Researcher: The target is KhpA, an RNA-binding protein from Actinomycetota.

Target sequence: MRMDTAETIGTDQAASSMPSDKVADLVEYIVCGLVDDEDAVALDVTDSASDTLIEVSCAEQDAGRIIGRHGRTIKAIRTLARALGQRVGTAVEVEVLG

Starting nanobody: EVQLLESGGGEVQPGGSLRLSCAASGFTFSDYTMSWYRQAPGKQREWVSVILPDGDTFYAESVKGRFTISRDNAKNTLYLQMSSLRAEDTAVYYCAKLNPDEFKLQVSGVDYWGQGTLVTVKP

The two are predicted to dock like this:
């Protein structure tokens, strides 16, 4: 888990600070469990009033692991992220960059 | 027999646009993940963009926001719309059909390659 990145700064600001913090933490946790090079994982979170875009960067060899055969893995991640986002008041999109 | 034939390459000025096409045959096009790769002179072939059978798309960070991959399943054709072209986009662009059994975006995950179409961005 990437607890030492700029995104982990929000761990002490936790869920009570930003609605999207919980969603980003969830996505990061799952992605870091799926990839070979978790040190290369970075999330770029863009919040607006009612929308959150999470862009996941990773090592070249790992993008396919996040996307999964037929997109099944990224679809599952998006489903969970959107469900948590709805609960905390934001519409979430997740994109993978390689 | 699987065949992939790219077209639409050419010379363009920086900031310009091109649309690449890839005519596919020999397989049920709509069932497969398709992708574009490129190889600049003296460089390794690298992934550019991928489109899944359901239409979901993903991009290399270097082309995000400038390139758009699309497919027309009725015409068995894959497209790459390139805009805001830069000198570093100069490369041979390859259409690719990915291996459905082991999904990898690295070149080792490609089942079949096209012959390539050259894109040159002149300074």
């Amino acid at each position: 888990m990437r607890m030492d990145t700029a995104e982990t700064i929000g761990t002490d600001q936790a869920a009570s600070s930003m609605p999207s913090d919980k969603v980003a933490d969830l996505v990061e946790y799952i992605v870091c469990g799926l990839v070979d090079d978790e040190d290369a994982v970075a999330l770029d979170v863009t919040d607006s009033a009612s929308d959150t875009l999470i862009e996941v960067s990773c090592a070249e060899q790992d993008a396919g692991r996040i996307i999964g055969r037929h997109g099944r893995t990224i679809k599952a991640i998006r489903t969970l992220a959107r469900a948590l986002g709805q609960r905390v008041g934001t519409a979430v999109e997740v994109e993978v960059l390689g | 027999e699987v065949q992939l034939l790219e077209s639409g390459g050419g010379e363009v000025q920086p900031g310009g646009s091109l649309r690449l096409s890839c005519a596919a045959s020999g397989f049920t096009f709509s069932d497969y993940t398709m992708s574009w790769y490129r190889q600049a002179p003296g460089k390794q072939r690298e992934w550019v963009s991928v489109i899944l059978p359901d239409g979901d798309t993903f991009y290399a960070e270097s082309v995000k926001g400038r390139f758009t991959i699309s497919r027309d399943n009725a015409k068995n054709t894959l497209y790459l719309q390139m805009s805001s072209l830069r000198a570093e986009d100069t490369a041979v662009y390859y259409c690719a059909k990915l291996n459905p059994d082991e999904f990898k975006l690295q070149v080792s995950g490609v089942d079949y390659w096209g012959q390539g179409t050259l894109v040159t961005v002149k300074p």

Where is the site?

Modeller: It spans a helical face, a loop carrying target R69 and H70, and neighbouring strands. Binder F58 lies against target I67, I74, R78 and V96, while binder D54 and D56 form salt bridges with target K75 and R78. Numbering is sequential along each chain, not an antibody scheme. All structures and binding changes here are computed, not measured.

Researcher: Is D54R, in CDR2, likely to strengthen binding?

Modeller: No, it probably weakens it greatly. Arginine puts a positive charge where aspartate paired with target K75, so repulsion may explain why the mutant has no reliable pose. The starting nanobody remains the working design.

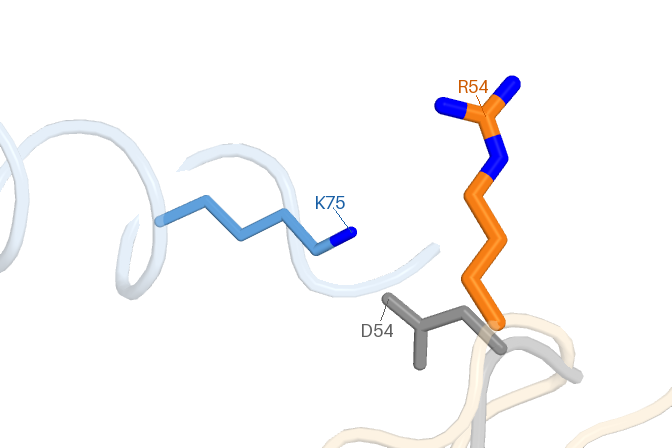
D54R beside target K75, with the old side chain gray, the new one orange and the target's residues blue. These views use one predicted model apiece and draw its polar contacts as dashes; the text follows the consensus of the predictions, so the two can differ.

Researcher: Do D56E, L98I and Q106G make it a better binder?

Modeller: No, a worse one, by prediction. D56 paired with target R78; in CDR3, Q106 rested on target Q61 and L98 had no consistent partner. The mutant's placement is uncertain, and no single edit can be blamed.

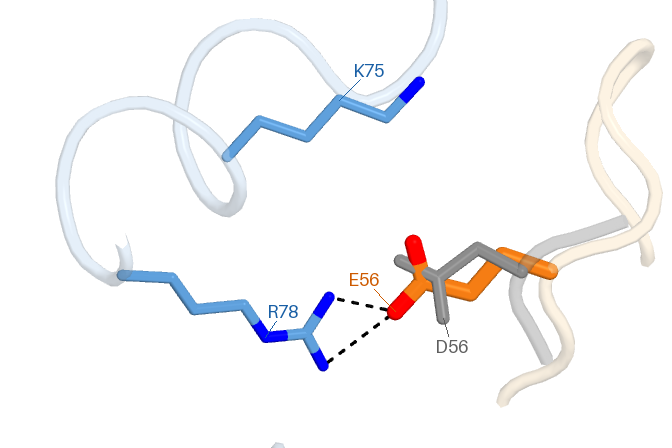
D56E with target K75 and R78.

Researcher: What does K104I do to affinity?

Modeller: It raises the predicted affinity and joins the working design. Neither side chain makes steady target contact from this CDR3 position, so contacts don't explain the gain.

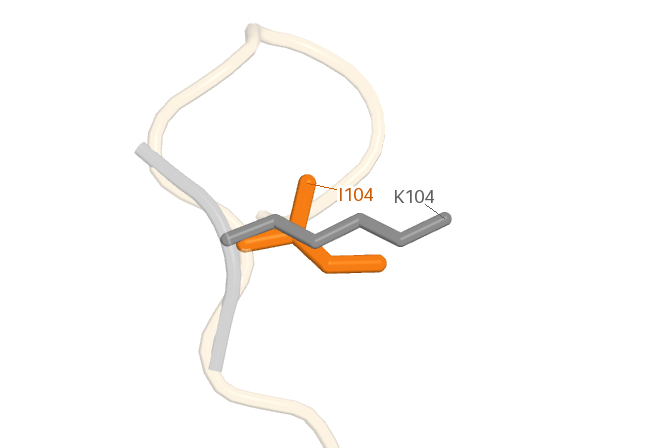
K104I, with no target residue close enough to draw.

Researcher: Should I expect F58E with Y59M to leave binding intact, or change it?

Modeller: Expect a large change for the worse. In CDR2, F58 covered target I67, I74 and V96, and the Y59 backbone hydrogen-bonded to target G98. No clear pose emerges, plausibly because burying a charge on that hydrophobic patch is costly, though Y59M may contribute.

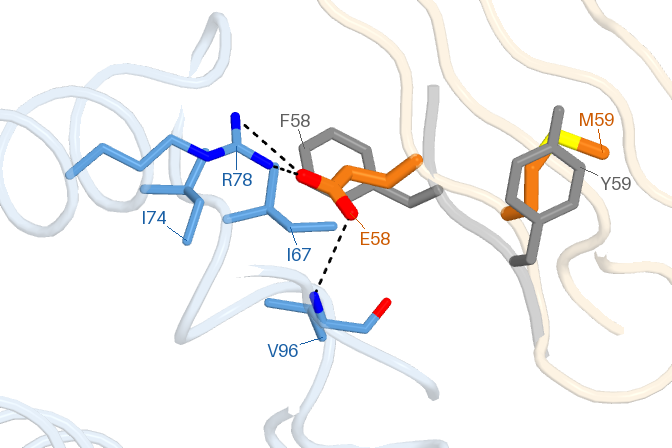
F58E and Y59M with target I67, I74, R78 and V96.

Researcher: Is binding lost with D54S, F58Y and Q106D?

Modeller: Yes, predicted binding declines sharply, and the pose is unresolved. Serine removes the charge facing target K75, tyrosine adds a hydroxyl at the hydrophobic patch, and aspartate shortens the side chain that met target Q61. Any could matter.

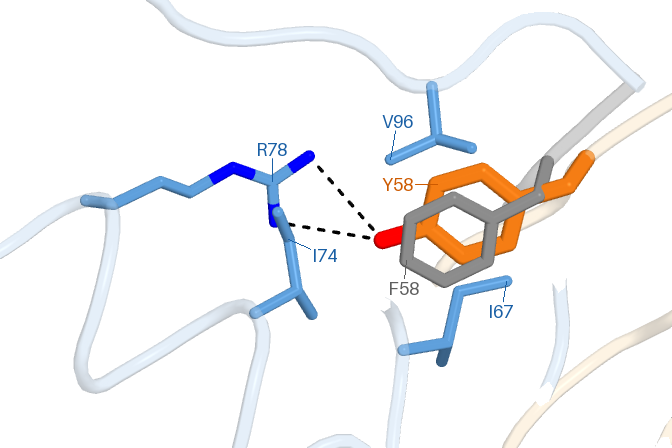
F58Y with target I67, I74, R78 and V96.

Researcher: Are I104S and Q106G likely to strengthen binding?

Modeller: No, they probably weaken it severely, leaving no dependable pose. Glycine deletes the side chain resting on target Q61. Serine replaces the helpful isoleucine, which lacked a steady contact, so any effect there may be indirect.

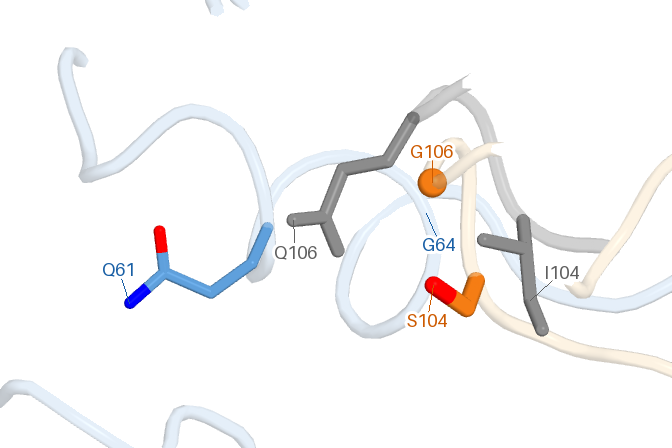
I104S and Q106G with target Q61 and G64.

Researcher: Do P100G, F103Y and L105F, all in CDR3, make a better binder?

Modeller: No, a far worse one is predicted. The P100 backbone hydrogen-bonded to target R69, F103 lay across target G64, I67, G68 and R69, and L105 met target A63 and G64. Added flexibility or bulk could spoil that fit, but the new contacts are uncertain.

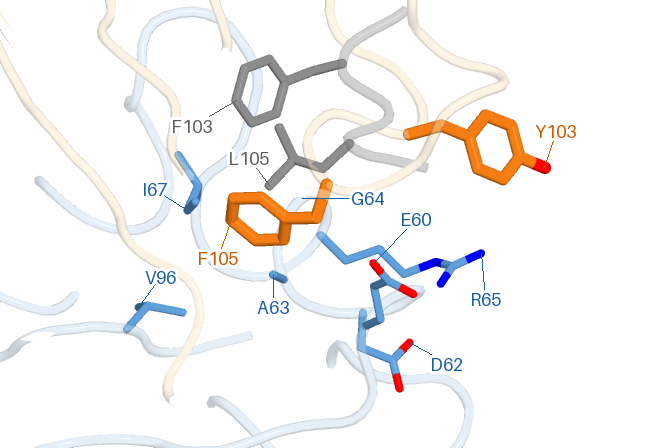
L105F and F103Y, overlaid on the earlier pose, near target A63, G64 and I67.

Researcher: What do Y59M and F103S do to affinity?

Modeller: They lower the computed affinity greatly, with no convincing pose. Serine probably cannot replace the ring spanning target G64, I67, G68 and R69. Y59 bonded to target G98 through its backbone, which methionine also has, but its side chain could still matter.

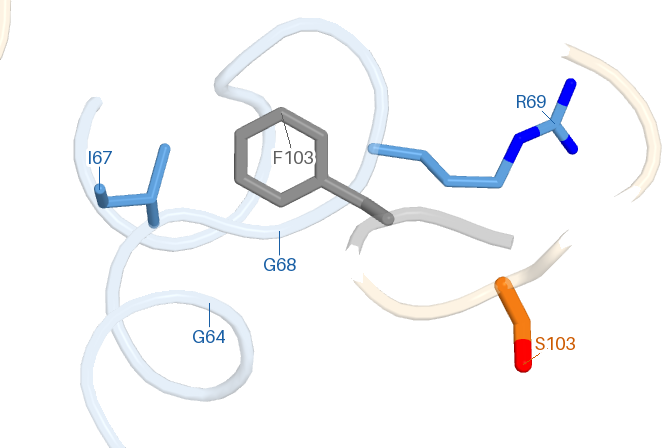
F103S, overlaid on the earlier pose, with target G64, I67, G68 and R69.

Researcher: Should I expect D101E with F103L to leave binding intact?

Modeller: Expect it to worsen. Either acid at binder position 101 only brushes target R69. Leucine keeps contact with target G64, I67 and G68 but misses R69, suggesting that the ring's reach helps in this arrangement.

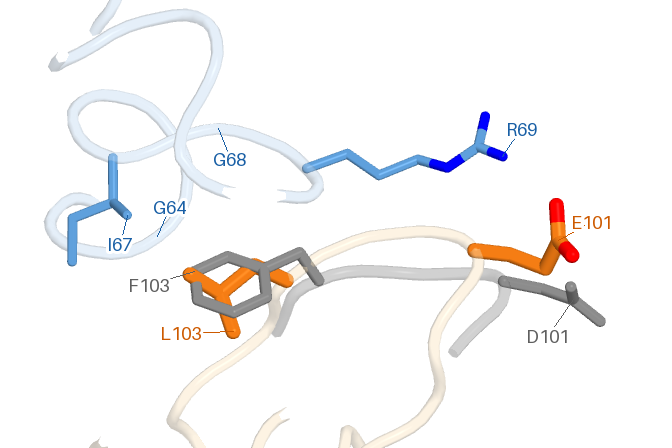
F103L and D101E with target G64, I67, G68 and R69.

Researcher: Is binding lost with L52K, D54E and P100G?

Modeller: Yes, modelled binding falls steeply, without a settled pose. In CDR2, L52 grazed target H70 and G71, and lysine there may be repelled by this basic region. The other edits could disturb the salt bridge to target K75 and the backbone bond to target R69.

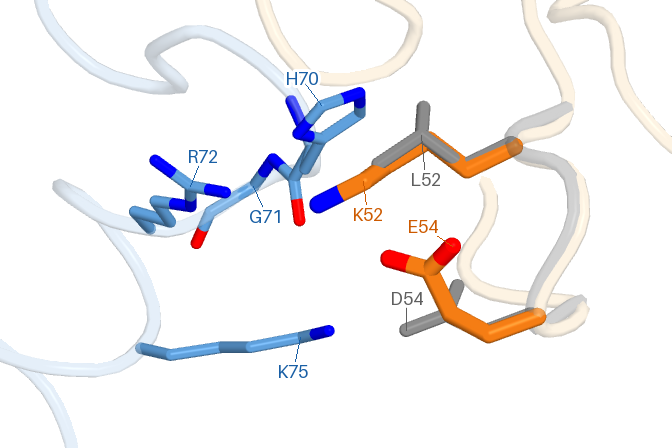
L52K and D54E, overlaid on the earlier pose, with target H70, G71, R72 and K75.

Researcher: Are P100S, D101A and L105G likely to strengthen binding?

Modeller: Yes, likely, and all three enter the working design. The new residues touch the target only lightly, and position 100 loses its bond to target R69. However, the contacts shift: binder F103 gives up its packing on target G64, I67 and G68, binder E102 settles against target G68 and R69, and framework E61 hydrogen-bonds to target S57. Together, the smaller residues may let CDR3 reseat itself.

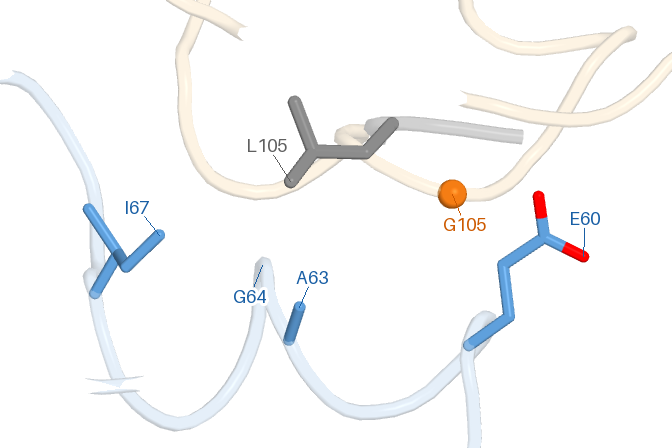
L105G with target E60, A63, G64 and I67.

Researcher: Do D31S and P53E make it a better binder?

Modeller: Yes, they are predicted to, and both are kept. In CDR2, E53 hydrogen-bonds to target H70, where proline had no stable contact. Position 31, in CDR1, has no regular partner either way. The new bond is a plausible cause, although the edits aren't separated.

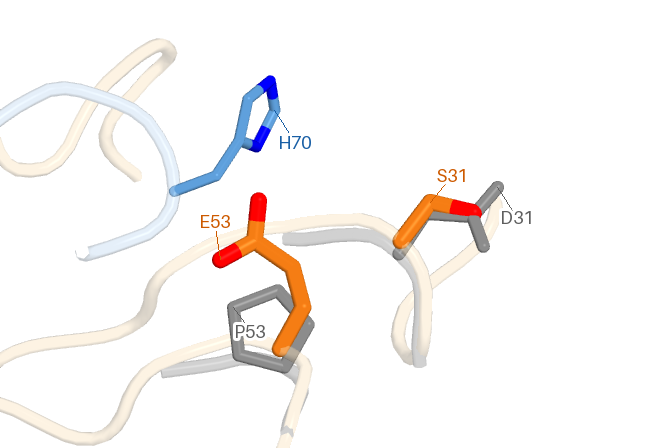
P53E and D31S with target H70.

Researcher: What do E102T and I104N do to affinity?

Modeller: They cut the predicted affinity sharply and leave the pose in doubt. In the working design, E102 forms a salt bridge with target R69, while I104 now rests on target I67 and shares a backbone hydrogen bond with target G64. Losing both the charge and the hydrophobic side chain probably undermines that grip.

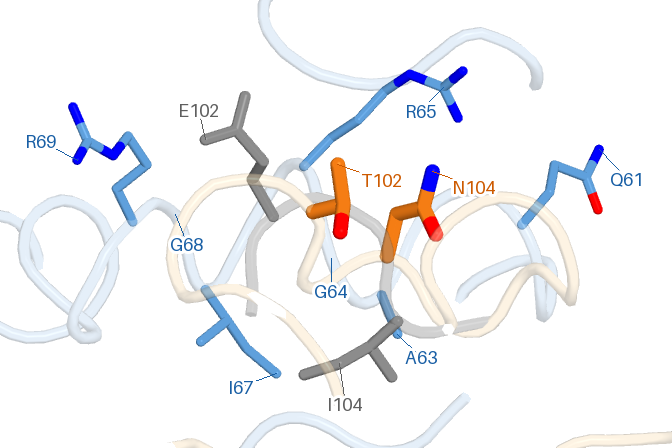
I104N and E102T, overlaid on the earlier pose, near target G64, I67, G68 and R69.

Researcher: Should I expect I104F with G105S to leave binding intact, or change it?

Modeller: Expect much weaker binding, with no trustworthy placement. Phenylalanine may fit poorly where isoleucine meets target I67. G105 only skims target E60 and Q61, but may permit a backbone bend that serine resists.

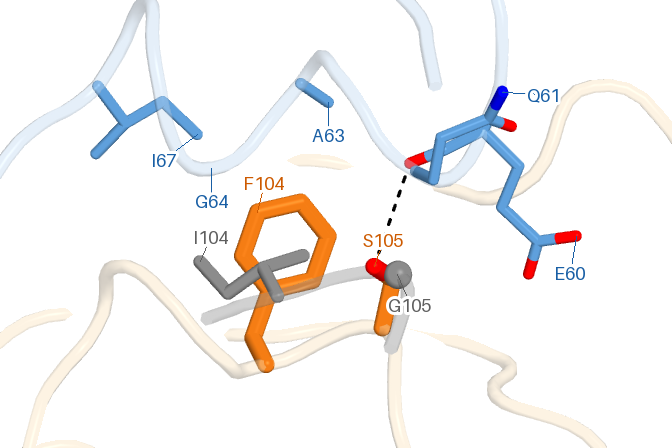
I104F and G105S with target E60, Q61, A63, G64 and I67.

Researcher: Is binding lost with T33V, in CDR1?

Modeller: No, it's preserved in the prediction. Neither residue steadily engages the target, and framework W47 loses contact with target A63 at no evident cost. The working design keeps threonine.

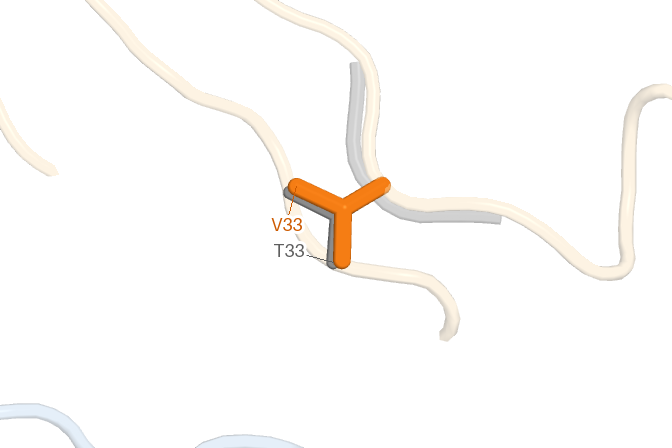
T33V, with no target residue near enough to show.

Researcher: Are L52I, D56E and F103Y likely to strengthen binding?

Modeller: No, they're probably neutral, and aren't kept. E56 preserves the salt bridge to target R78, although binder F58 loses contact with that arginine. Binder positions 52 and 103 make only glancing contacts before and after, which may explain their tolerance.

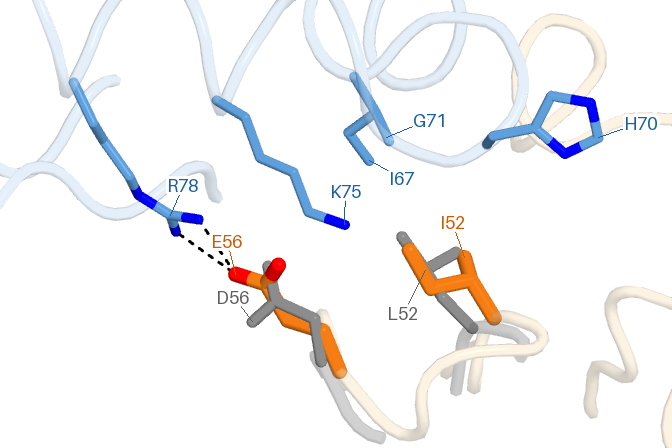
D56E and L52I with target I67, H70, G71, K75 and R78.

Researcher: Do D56E, F103Y and V107P make a better binder?

Modeller: No, predicted binding is about the same. Again E56 pairs with target R78 while F58 loses that contact. Y103 drops a faint touch on target G64, and CDR3 position 107 has no steady partner as valine or proline. The working design stands.

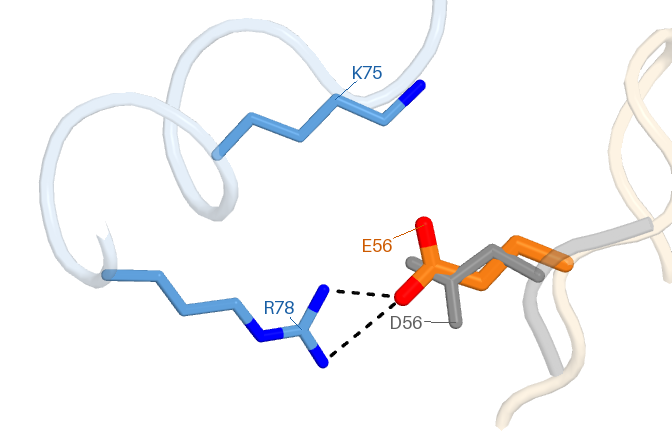
D56E beside target K75 and R78.

Researcher: Which design is best overall?

Modeller: The one carrying D31S, P53E, P100S, D101A, K104I and L105G. It is predicted to bind far better than the start, with moderate confidence in its interface.

Final sequence: EVQLLESGGGEVQPGGSLRLSCAASGFTFSSYTMSWYRQAPGKQREWVSVILEDGDTFYAESVKGRFTISRDNAKNTLYLQMSSLRAEDTAVYYCAKLNSAEFIGQVSGVDYWGQGTLVTVKP

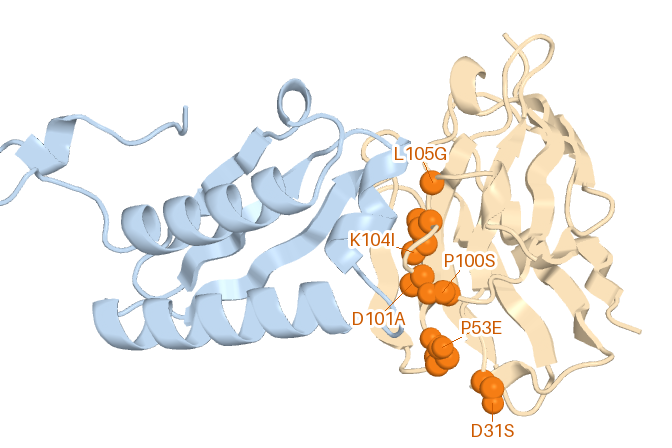
The final complex, with the target pale blue, the binder pale orange and side chains that differ from the start as orange spheres.

Researcher: What does this target want from a binder?

Modeller: The predictions favor hydrophobic contacts bordered by acids. Binder F58 covers target I67, I74 and V96, and binder I104 also meets I67. Binder D54, D56 and E102 pair with target K75, R78 and R69, while E53 bonds to target H70; glutamate also appears acceptable at 56. Binder W47, Y59, E61 and K64 hold the target's end at L97 and G98, and Q106 rests on target Q61.

They also favor small residues at binder positions 100, 101 and 105 as a set, after which F103 makes little contact. The clearest thing to avoid is a positive charge at 54. Evidence from combined edits also argues against charge at 58, lysine at 52, losing the acid at 102, polar or aromatic residues at 104, and glycine at 106.